# Editing an antibody against SdhE

The target is SdhE, a bacterial FAD assembly factor. The binder, an antibody Fv, meets it at a site of helices and adjoining loops, where acidic and basic side chains lie among leucines and a tryptophan.

Target sequence: MDRAEYERLRWRCIRRGLLELDLTLTKFLDQEFDKLTEPEVEAFKKLAELEDWDFLGLIVGGKELSDPHEAAVLAKLRKC

Starting binder: VH: QVQLVQSGAEVKKPGSSVKVSCKASGGSFSKYAIHWVRQAPGQGLEWIGRISSKYGFINYNQKFKGRATITADKSTSTAYMELSSLRSEDTAVYYCARRLKDVYGILSYWGQGTLVTVSS VL: QIQLTQSPSSLSASVGDRVTITCSASSSVYNIYWYQQKPGKAPKAWIYYTDNLESGVPSRFSGSGSGTDYTLTISSLQPEDFATYYCQQIDSNSLTFGGGTKVEIK

All structures and binding outcomes here come from computation, not measurement. Numbering runs sequentially along each chain. Each mutant is made from, and compared with, the parent sequence, meaning the best design so far.

## 1. Heavy-chain Y55H and Y104F, light-chain Y30F

Would these edits disrupt binding to the target?

Result: Yes, predicted binding is weaker. Light-chain Phe30 loses the tyrosine's hydrogen bond to target Asp22 and its contact with target Leu18 and Leu19. Heavy-chain His55 no longer reaches target Leu65, and heavy-chain Phe104 trades target Asp52 for Glu49. Any of these could contribute.

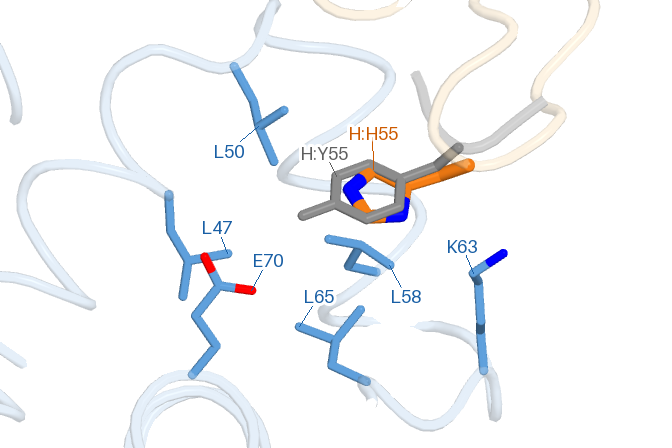
Heavy-chain Y55H near target Leu50, Leu58, Lys63 and Leu65, with the old side chain gray, the new one orange and target residues blue. The close-ups each come from a single predicted structure, whose polar contacts are dashed; the text follows the consensus of the predictions, so the two can differ.

## 2. Light-chain N31D and D91T

Does this mutant retain less affinity than the parent sequence?

Result: Yes, it is predicted to retain less. Light-chain position 31 stays peripheral, and light-chain Thr91 keeps the backbone hydrogen bond to target Trp53. The cost may be indirect, since light-chain Tyr30 loses packing against target Leu19 and Asp22.

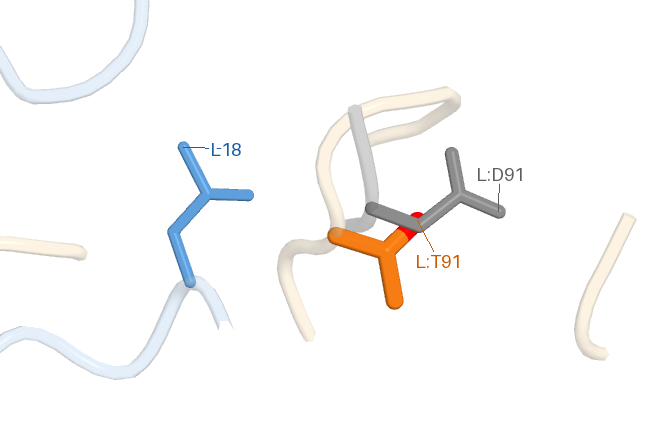
Light-chain D91T beside target Leu18.

## 3. Light-chain Y30M, D91L and S94F

How is this mutant's binding best characterised?

Result: Predicted binding is greatly impaired. The binder cannot be placed reliably, so its new contacts are unknown. Methionine lacks the ring and hydroxyl that light-chain Tyr30 presents to the target around Asp22, which is one possible cause.

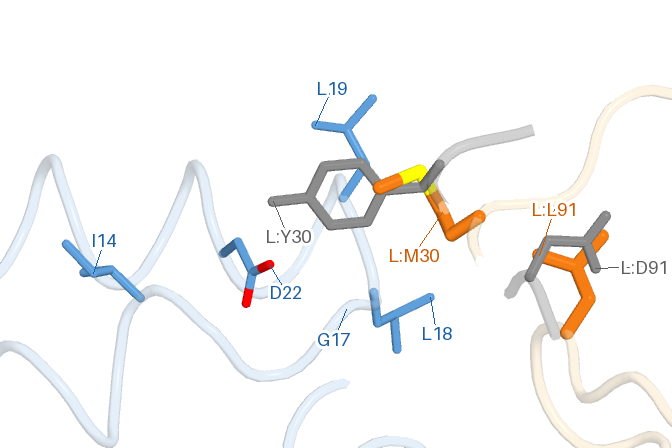
Light-chain Y30M and D91L near target Gly17, Leu18, Leu19 and Asp22.

## 4. Heavy-chain S52T, S53G and Y104S

Can these edits be regarded as beneficial?

Result: Yes, predicted binding improves, and this becomes the parent sequence. Heavy-chain Ser104 replaces aromatic packing with hydrogen bonds to target Asp52 and the backbone of target Arg16. Heavy-chain Thr52 keeps the hydrogen bond to target Asp54 and rests against target Trp53.

The backbone of heavy-chain Gly53, Lys54 and Tyr55 now also bonds to target Asp54. Glycine's flexibility may let the loop cradle that carboxylate, though no edit is tested alone.

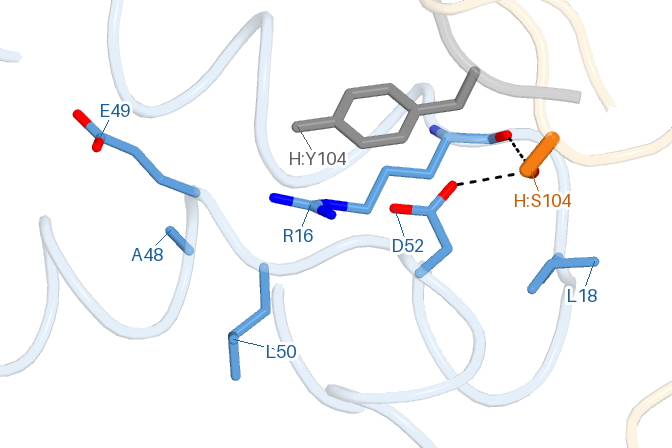
Heavy-chain Y104S near target Arg16 and Asp52.

## 5. Heavy-chain K31A and F57M, light-chain Y30M

If I introduce these edits, does binding go down?

Result: Yes, predicted binding drops sharply, and the binder shifts position. Light-chain Met30 keeps only target Gly17 from the tyrosine's patch, while heavy-chain Met57 loses target Gly57 and Lys63. Flexible methionines may be poor substitutes for flat rings here. Heavy-chain position 31 remains marginal.

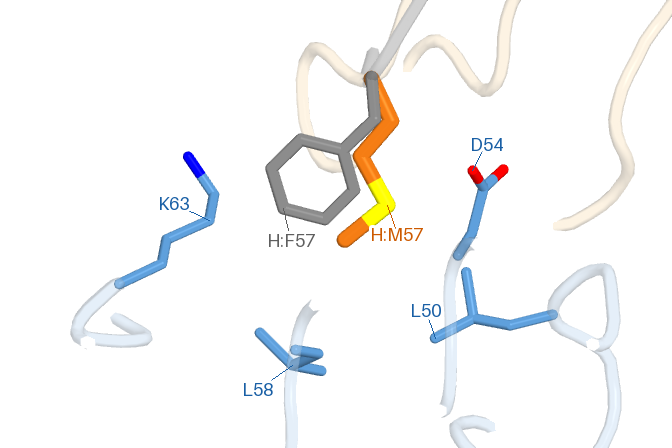
Heavy-chain F57M near target Asp54, Leu58 and Lys63, with the old binder overlaid on the new pose.

## 6. Heavy-chain T52Y, light-chain S92V

Is it true, as my colleague thinks, that this mutant binds more poorly?

Result: Yes, far more poorly in the prediction, which yields no dependable arrangement. Tyrosine may be too large where heavy-chain Thr52 meets target Trp53 and Asp54. Valine also lacks the hydroxyl of light-chain Ser92, which bonds to target Glu20.

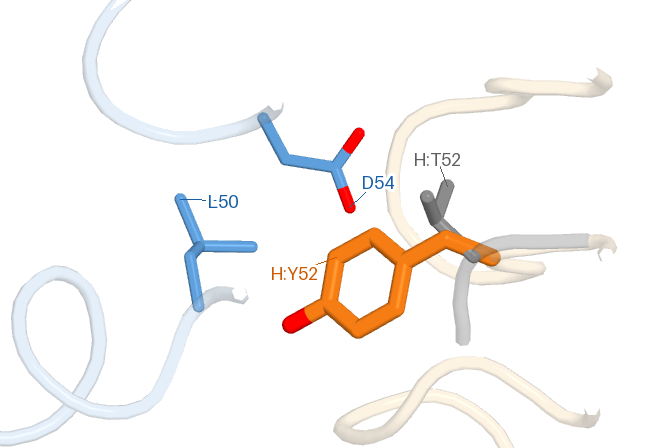
Heavy-chain T52Y near target Leu50 and Asp54, with the old binder overlaid on the new pose.

## 7. Heavy-chain T52D, light-chain I90L

Would this pair disrupt binding?

Result: Yes, modelled binding is severely disrupted, and the binder's placement is uncertain. Heavy-chain Asp52 would put a negative charge beside target Asp54, plausibly replacing a hydrogen bond with repulsion. Light-chain Leu90 might also fit target Trp53 less well than isoleucine.

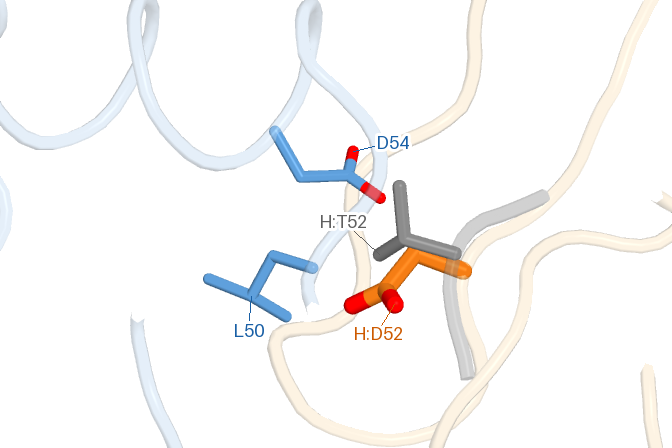
Heavy-chain T52D near target Leu50 and Asp54, with the old binder overlaid on the new pose.

## 8. Heavy-chain T52S, light-chain Y49Q

Does this mutant hold less affinity than the parent sequence?

Result: No, it is predicted to hold more, and both edits carry forward. The restored heavy-chain Ser52 keeps threonine's contacts with target Trp53 and Asp54, suggesting the methyl group is dispensable. Light-chain Gln49 gives up the ring's packing and bonds to the target backbone at Arg15 instead of Arg16. The backbone of heavy-chain Gly53 gains a bond to target Glu51. Which edit helps is unresolved.

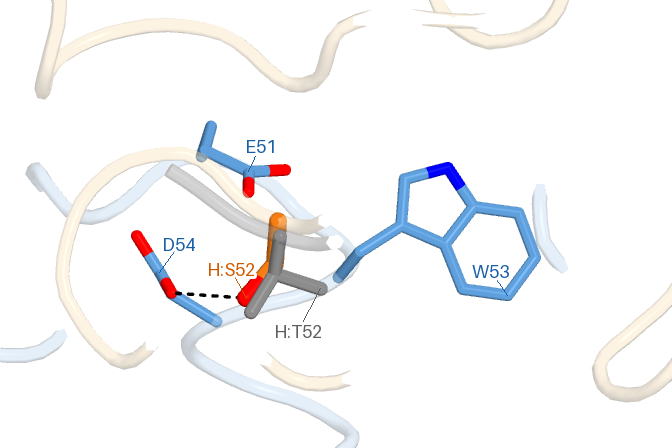
Heavy-chain T52S near target Glu51, Trp53 and Asp54.

## 9. Heavy-chain Y32I, R50Y and Y55W

What is the binding outcome of these edits?

Result: Computed binding is much weaker. Heavy-chain Trp55 loses contact with target Leu65 and the backbone hydrogen bond to target Asp54, so the larger ring may unsettle the loop. Heavy-chain Ile32 loses a faint contact with target Glu51, while heavy-chain Tyr50 still meets target Trp53. These modest changes only partly explain the drop.

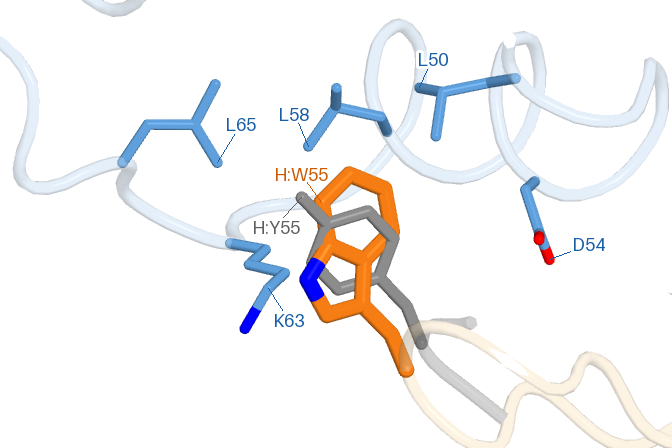
Heavy-chain Y55W among target Leu50, Asp54, Leu58, Lys63 and Leu65.

## 10. Heavy-chain S52G and G53K, light-chain Y30E

Do these edits benefit engagement of the target?

Result: No, they are predicted to be highly detrimental. The binder moves, and heavy-chain positions 52, 54 and 55 lose their hydrogen bonds to target Asp54. Heavy-chain Lys53 finds no lasting partner. Light-chain Glu30 bonds to the target backbone but sits near target Asp22, where like charges probably repel.

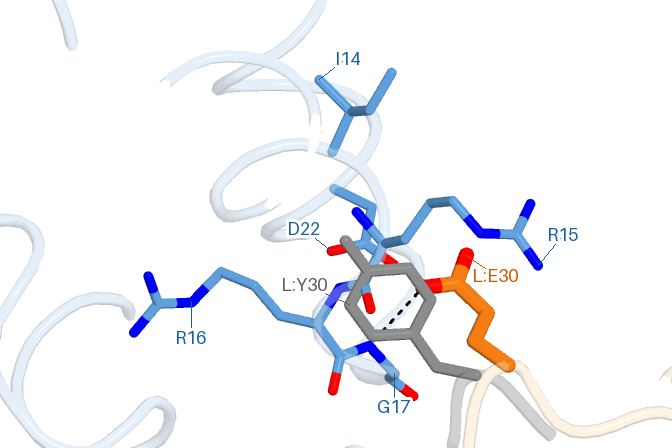
Light-chain Y30E near target Arg15, Arg16, Gly17 and Asp22, with the old binder overlaid on the new pose.

## 11. Heavy-chain A33K, R50I and G56N

So if I make these edits, does binding fall?

Result: Yes, predicted binding falls steeply, with no trustworthy complex to inspect. Lysine may crowd the space beside target Glu51 and Trp53 where heavy-chain Ala33 sits. Replacing heavy-chain Arg50 could alter packing against target Trp53, and replacing heavy-chain Gly56 could strain its loop.

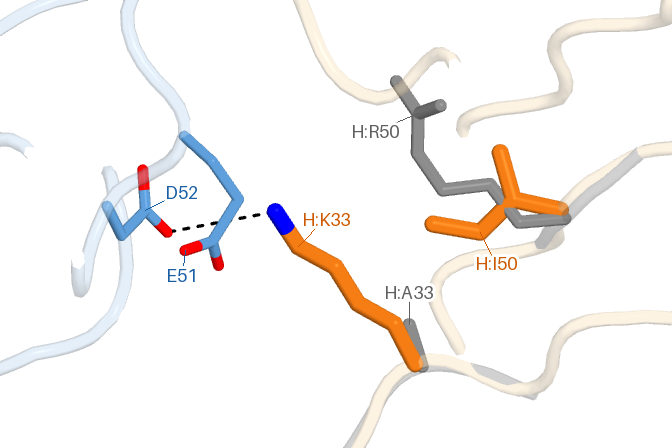
Heavy-chain A33K and R50I near target Glu51 and Asp52, with the old binder overlaid on the new pose.

## 12. Heavy-chain S104R, light-chain S92E

My colleague expects this mutant to bind more poorly. Does it?

Result: No, predicted binding is comparable, and the parent sequence stays. Heavy-chain Arg104 loses the hydrogen bond to target Asp52 and only grazes target Arg15 and Arg16. Light-chain Glu92 reaches target Leu56 and bonds to the backbone of target Glu20, but lies near that residue's negative charge. Gains and losses may cancel.

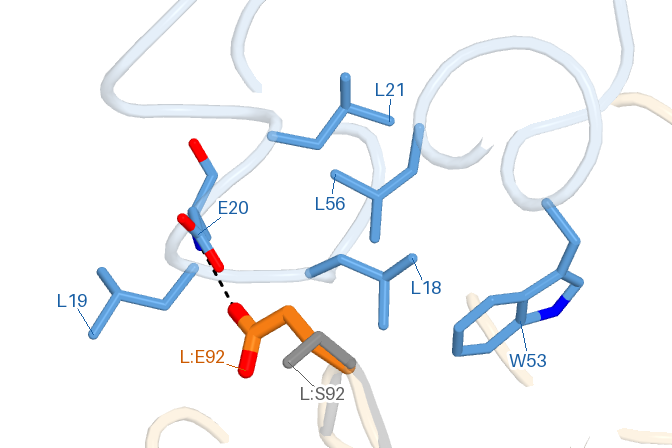
Light-chain S92E near target Glu20 and Leu56.

## 13. Heavy-chain A33R, light-chain I90K

Would these positive charges disrupt binding?

Result: Yes, predicted binding suffers badly, and no clear binding geometry emerges. Light-chain Lys90 replaces a hydrophobic partner of target Trp53, and heavy-chain Arg33 adds bulk near the same ring. Nearby target acids may not repay the cost of burying these charges.

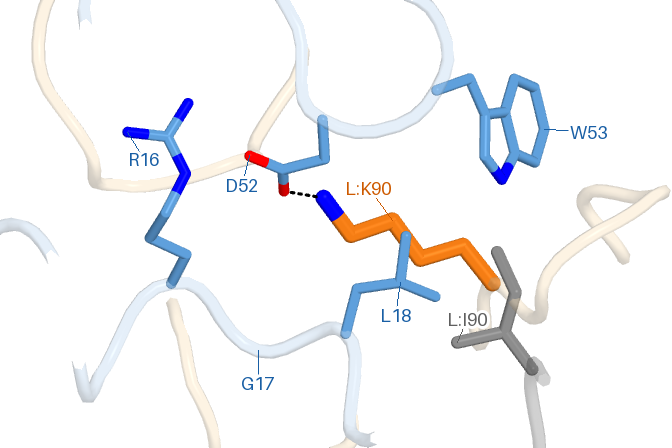
Light-chain I90K near target Leu18, Asp52 and Trp53.

## 14. Heavy-chain F57S and R99F, light-chain D91M

Does this mutant keep less affinity than the parent sequence?

Result: Yes, its expected affinity is far lower, and its contacts cannot be assigned. The edits remove heavy-chain Phe57's ring from target Gly57 and Leu58, along with heavy-chain Arg99's salt bridge to target Asp52. Either loss could matter, as could replacing the lightly engaged light-chain Asp91.

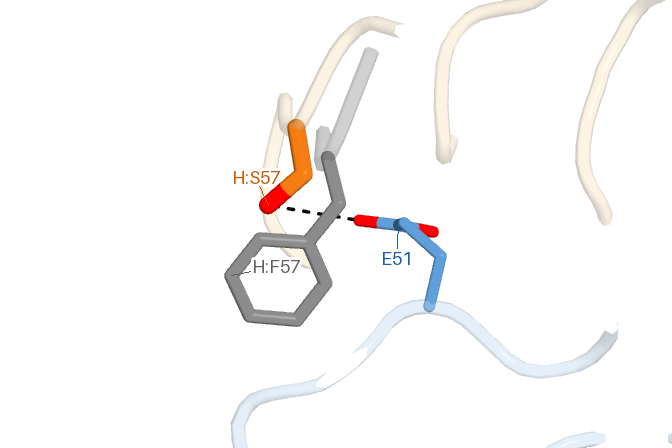
Heavy-chain F57S and target Glu51, with the old binder overlaid on the new pose.

## 15. Heavy-chain R50L and L100N, light-chain Q49Y

How would you characterise this mutant's binding?

Result: Predicted binding improves, making this the parent sequence. Heavy-chain Leu50 lies against target Trp53 as arginine does, and an uncharged side chain may suit that ring better. Light-chain Tyr49 regains its bond to the backbone of target Arg16, while heavy-chain position 100 makes no consistent contact before or after.

Elsewhere, heavy-chain Lys31, Tyr32 and Phe57 gain contacts with target Glu49, Glu51 and Lys63, respectively. The credit belongs to the combination.

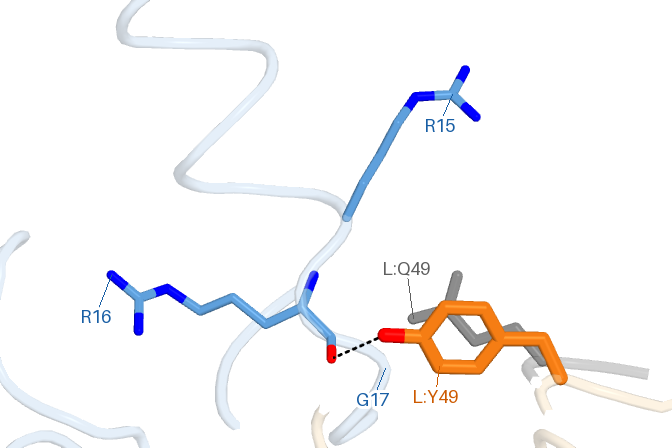
Light-chain Q49Y beside target Arg15, Arg16 and Gly17.

## 16. Heavy-chain S52T, Y55T and F57L

Can this set be considered beneficial?

Result: No, computed binding is far worse, and the complex is poorly defined. Threonine at heavy-chain position 52 is accommodated in mutant 4. Suspicion therefore falls on losing heavy-chain Tyr55 and Phe57, whose rings cover target Leu58 and its neighbours.

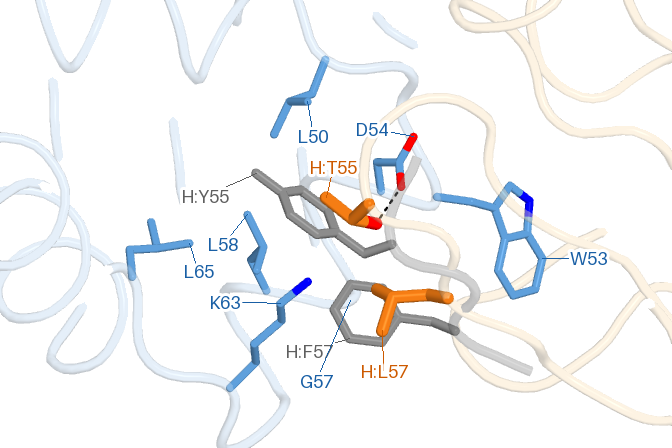
Heavy-chain Y55T and F57L near target Leu50, Gly57, Leu58, Lys63 and Leu65.

## 17. Heavy-chain Y55T, light-chain Y33H

If I introduce this pair, does binding go down?

Result: Yes, predicted binding drops greatly, leaving the binder without a reliable position. Threonine is probably too short to span target Leu50, Leu58 and Leu65 as heavy-chain Tyr55 does. Light-chain Tyr33 only brushes target Gly17, but its replacement may also contribute.

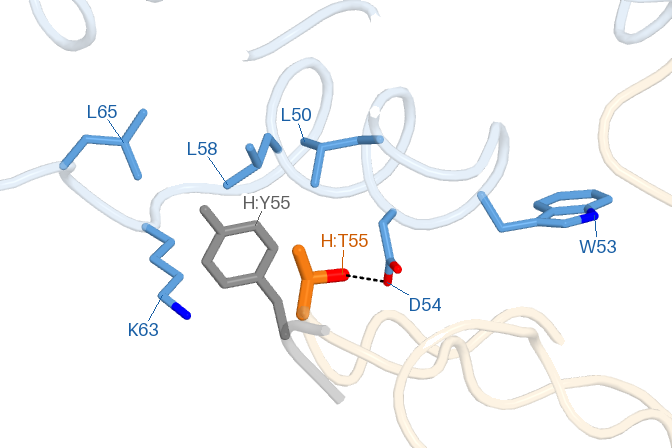
Heavy-chain Y55T near target Leu50, Leu58, Lys63 and Leu65.

## What this target wants from a binder

The best design is mutant 15, predicted to bind far better than the start. It carries heavy-chain R50L, S53G, L100N and Y104S, with the light chain back at its starting sequence.

Final binder: VH: QVQLVQSGAEVKKPGSSVKVSCKASGGSFSKYAIHWVRQAPGQGLEWIGLISGKYGFINYNQKFKGRATITADKSTSTAYMELSSLRSEDTAVYYCARRNKDVSGILSYWGQGTLVTVSS VL: QIQLTQSPSSLSASVGDRVTITCSASSSVYNIYWYQQKPGKAPKAWIYYTDNLESGVPSRFSGSGSGTDYTLTISSLQPEDFATYYCQQIDSNSLTFGGGTKVEIK

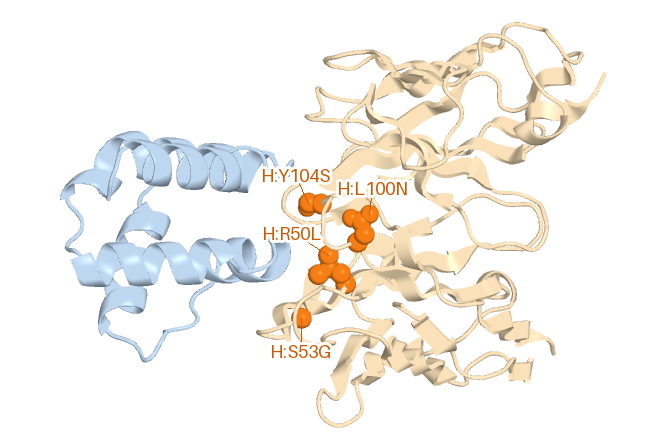
The final complex, with the target pale blue, the binder pale orange and side chains that differ from the start as orange spheres.

Because the edits come in groups, preferences at single positions are inferences. The predictions favor aromatic rings on the target's leucine patches: light-chain Tyr30 across target Leu18 and Leu19, bonding to target Asp22, and heavy-chain Tyr55 and Phe57 around target Leu58. They also favor nonpolar neighbours for target Trp53, supplied by heavy-chain Ala33 and Leu50 and light-chain Ile90.

The target's acids suit hydrogen-bond donors. Target Asp54 takes serine or threonine at heavy-chain position 52, together with the loop backbone following heavy-chain Gly53. Heavy-chain Arg99 pairs with target Glu51 and Asp52. Heavy-chain Ser104 and light-chain Ser92 bond to target Asp52 and Glu20, respectively, although replacing both can be tolerated.

The predictions argue against designs that replace those aromatic rings, put long charged side chains at heavy-chain position 33 or light-chain position 90, crowd heavy-chain position 52, or set an acid against target Asp22 or Asp54.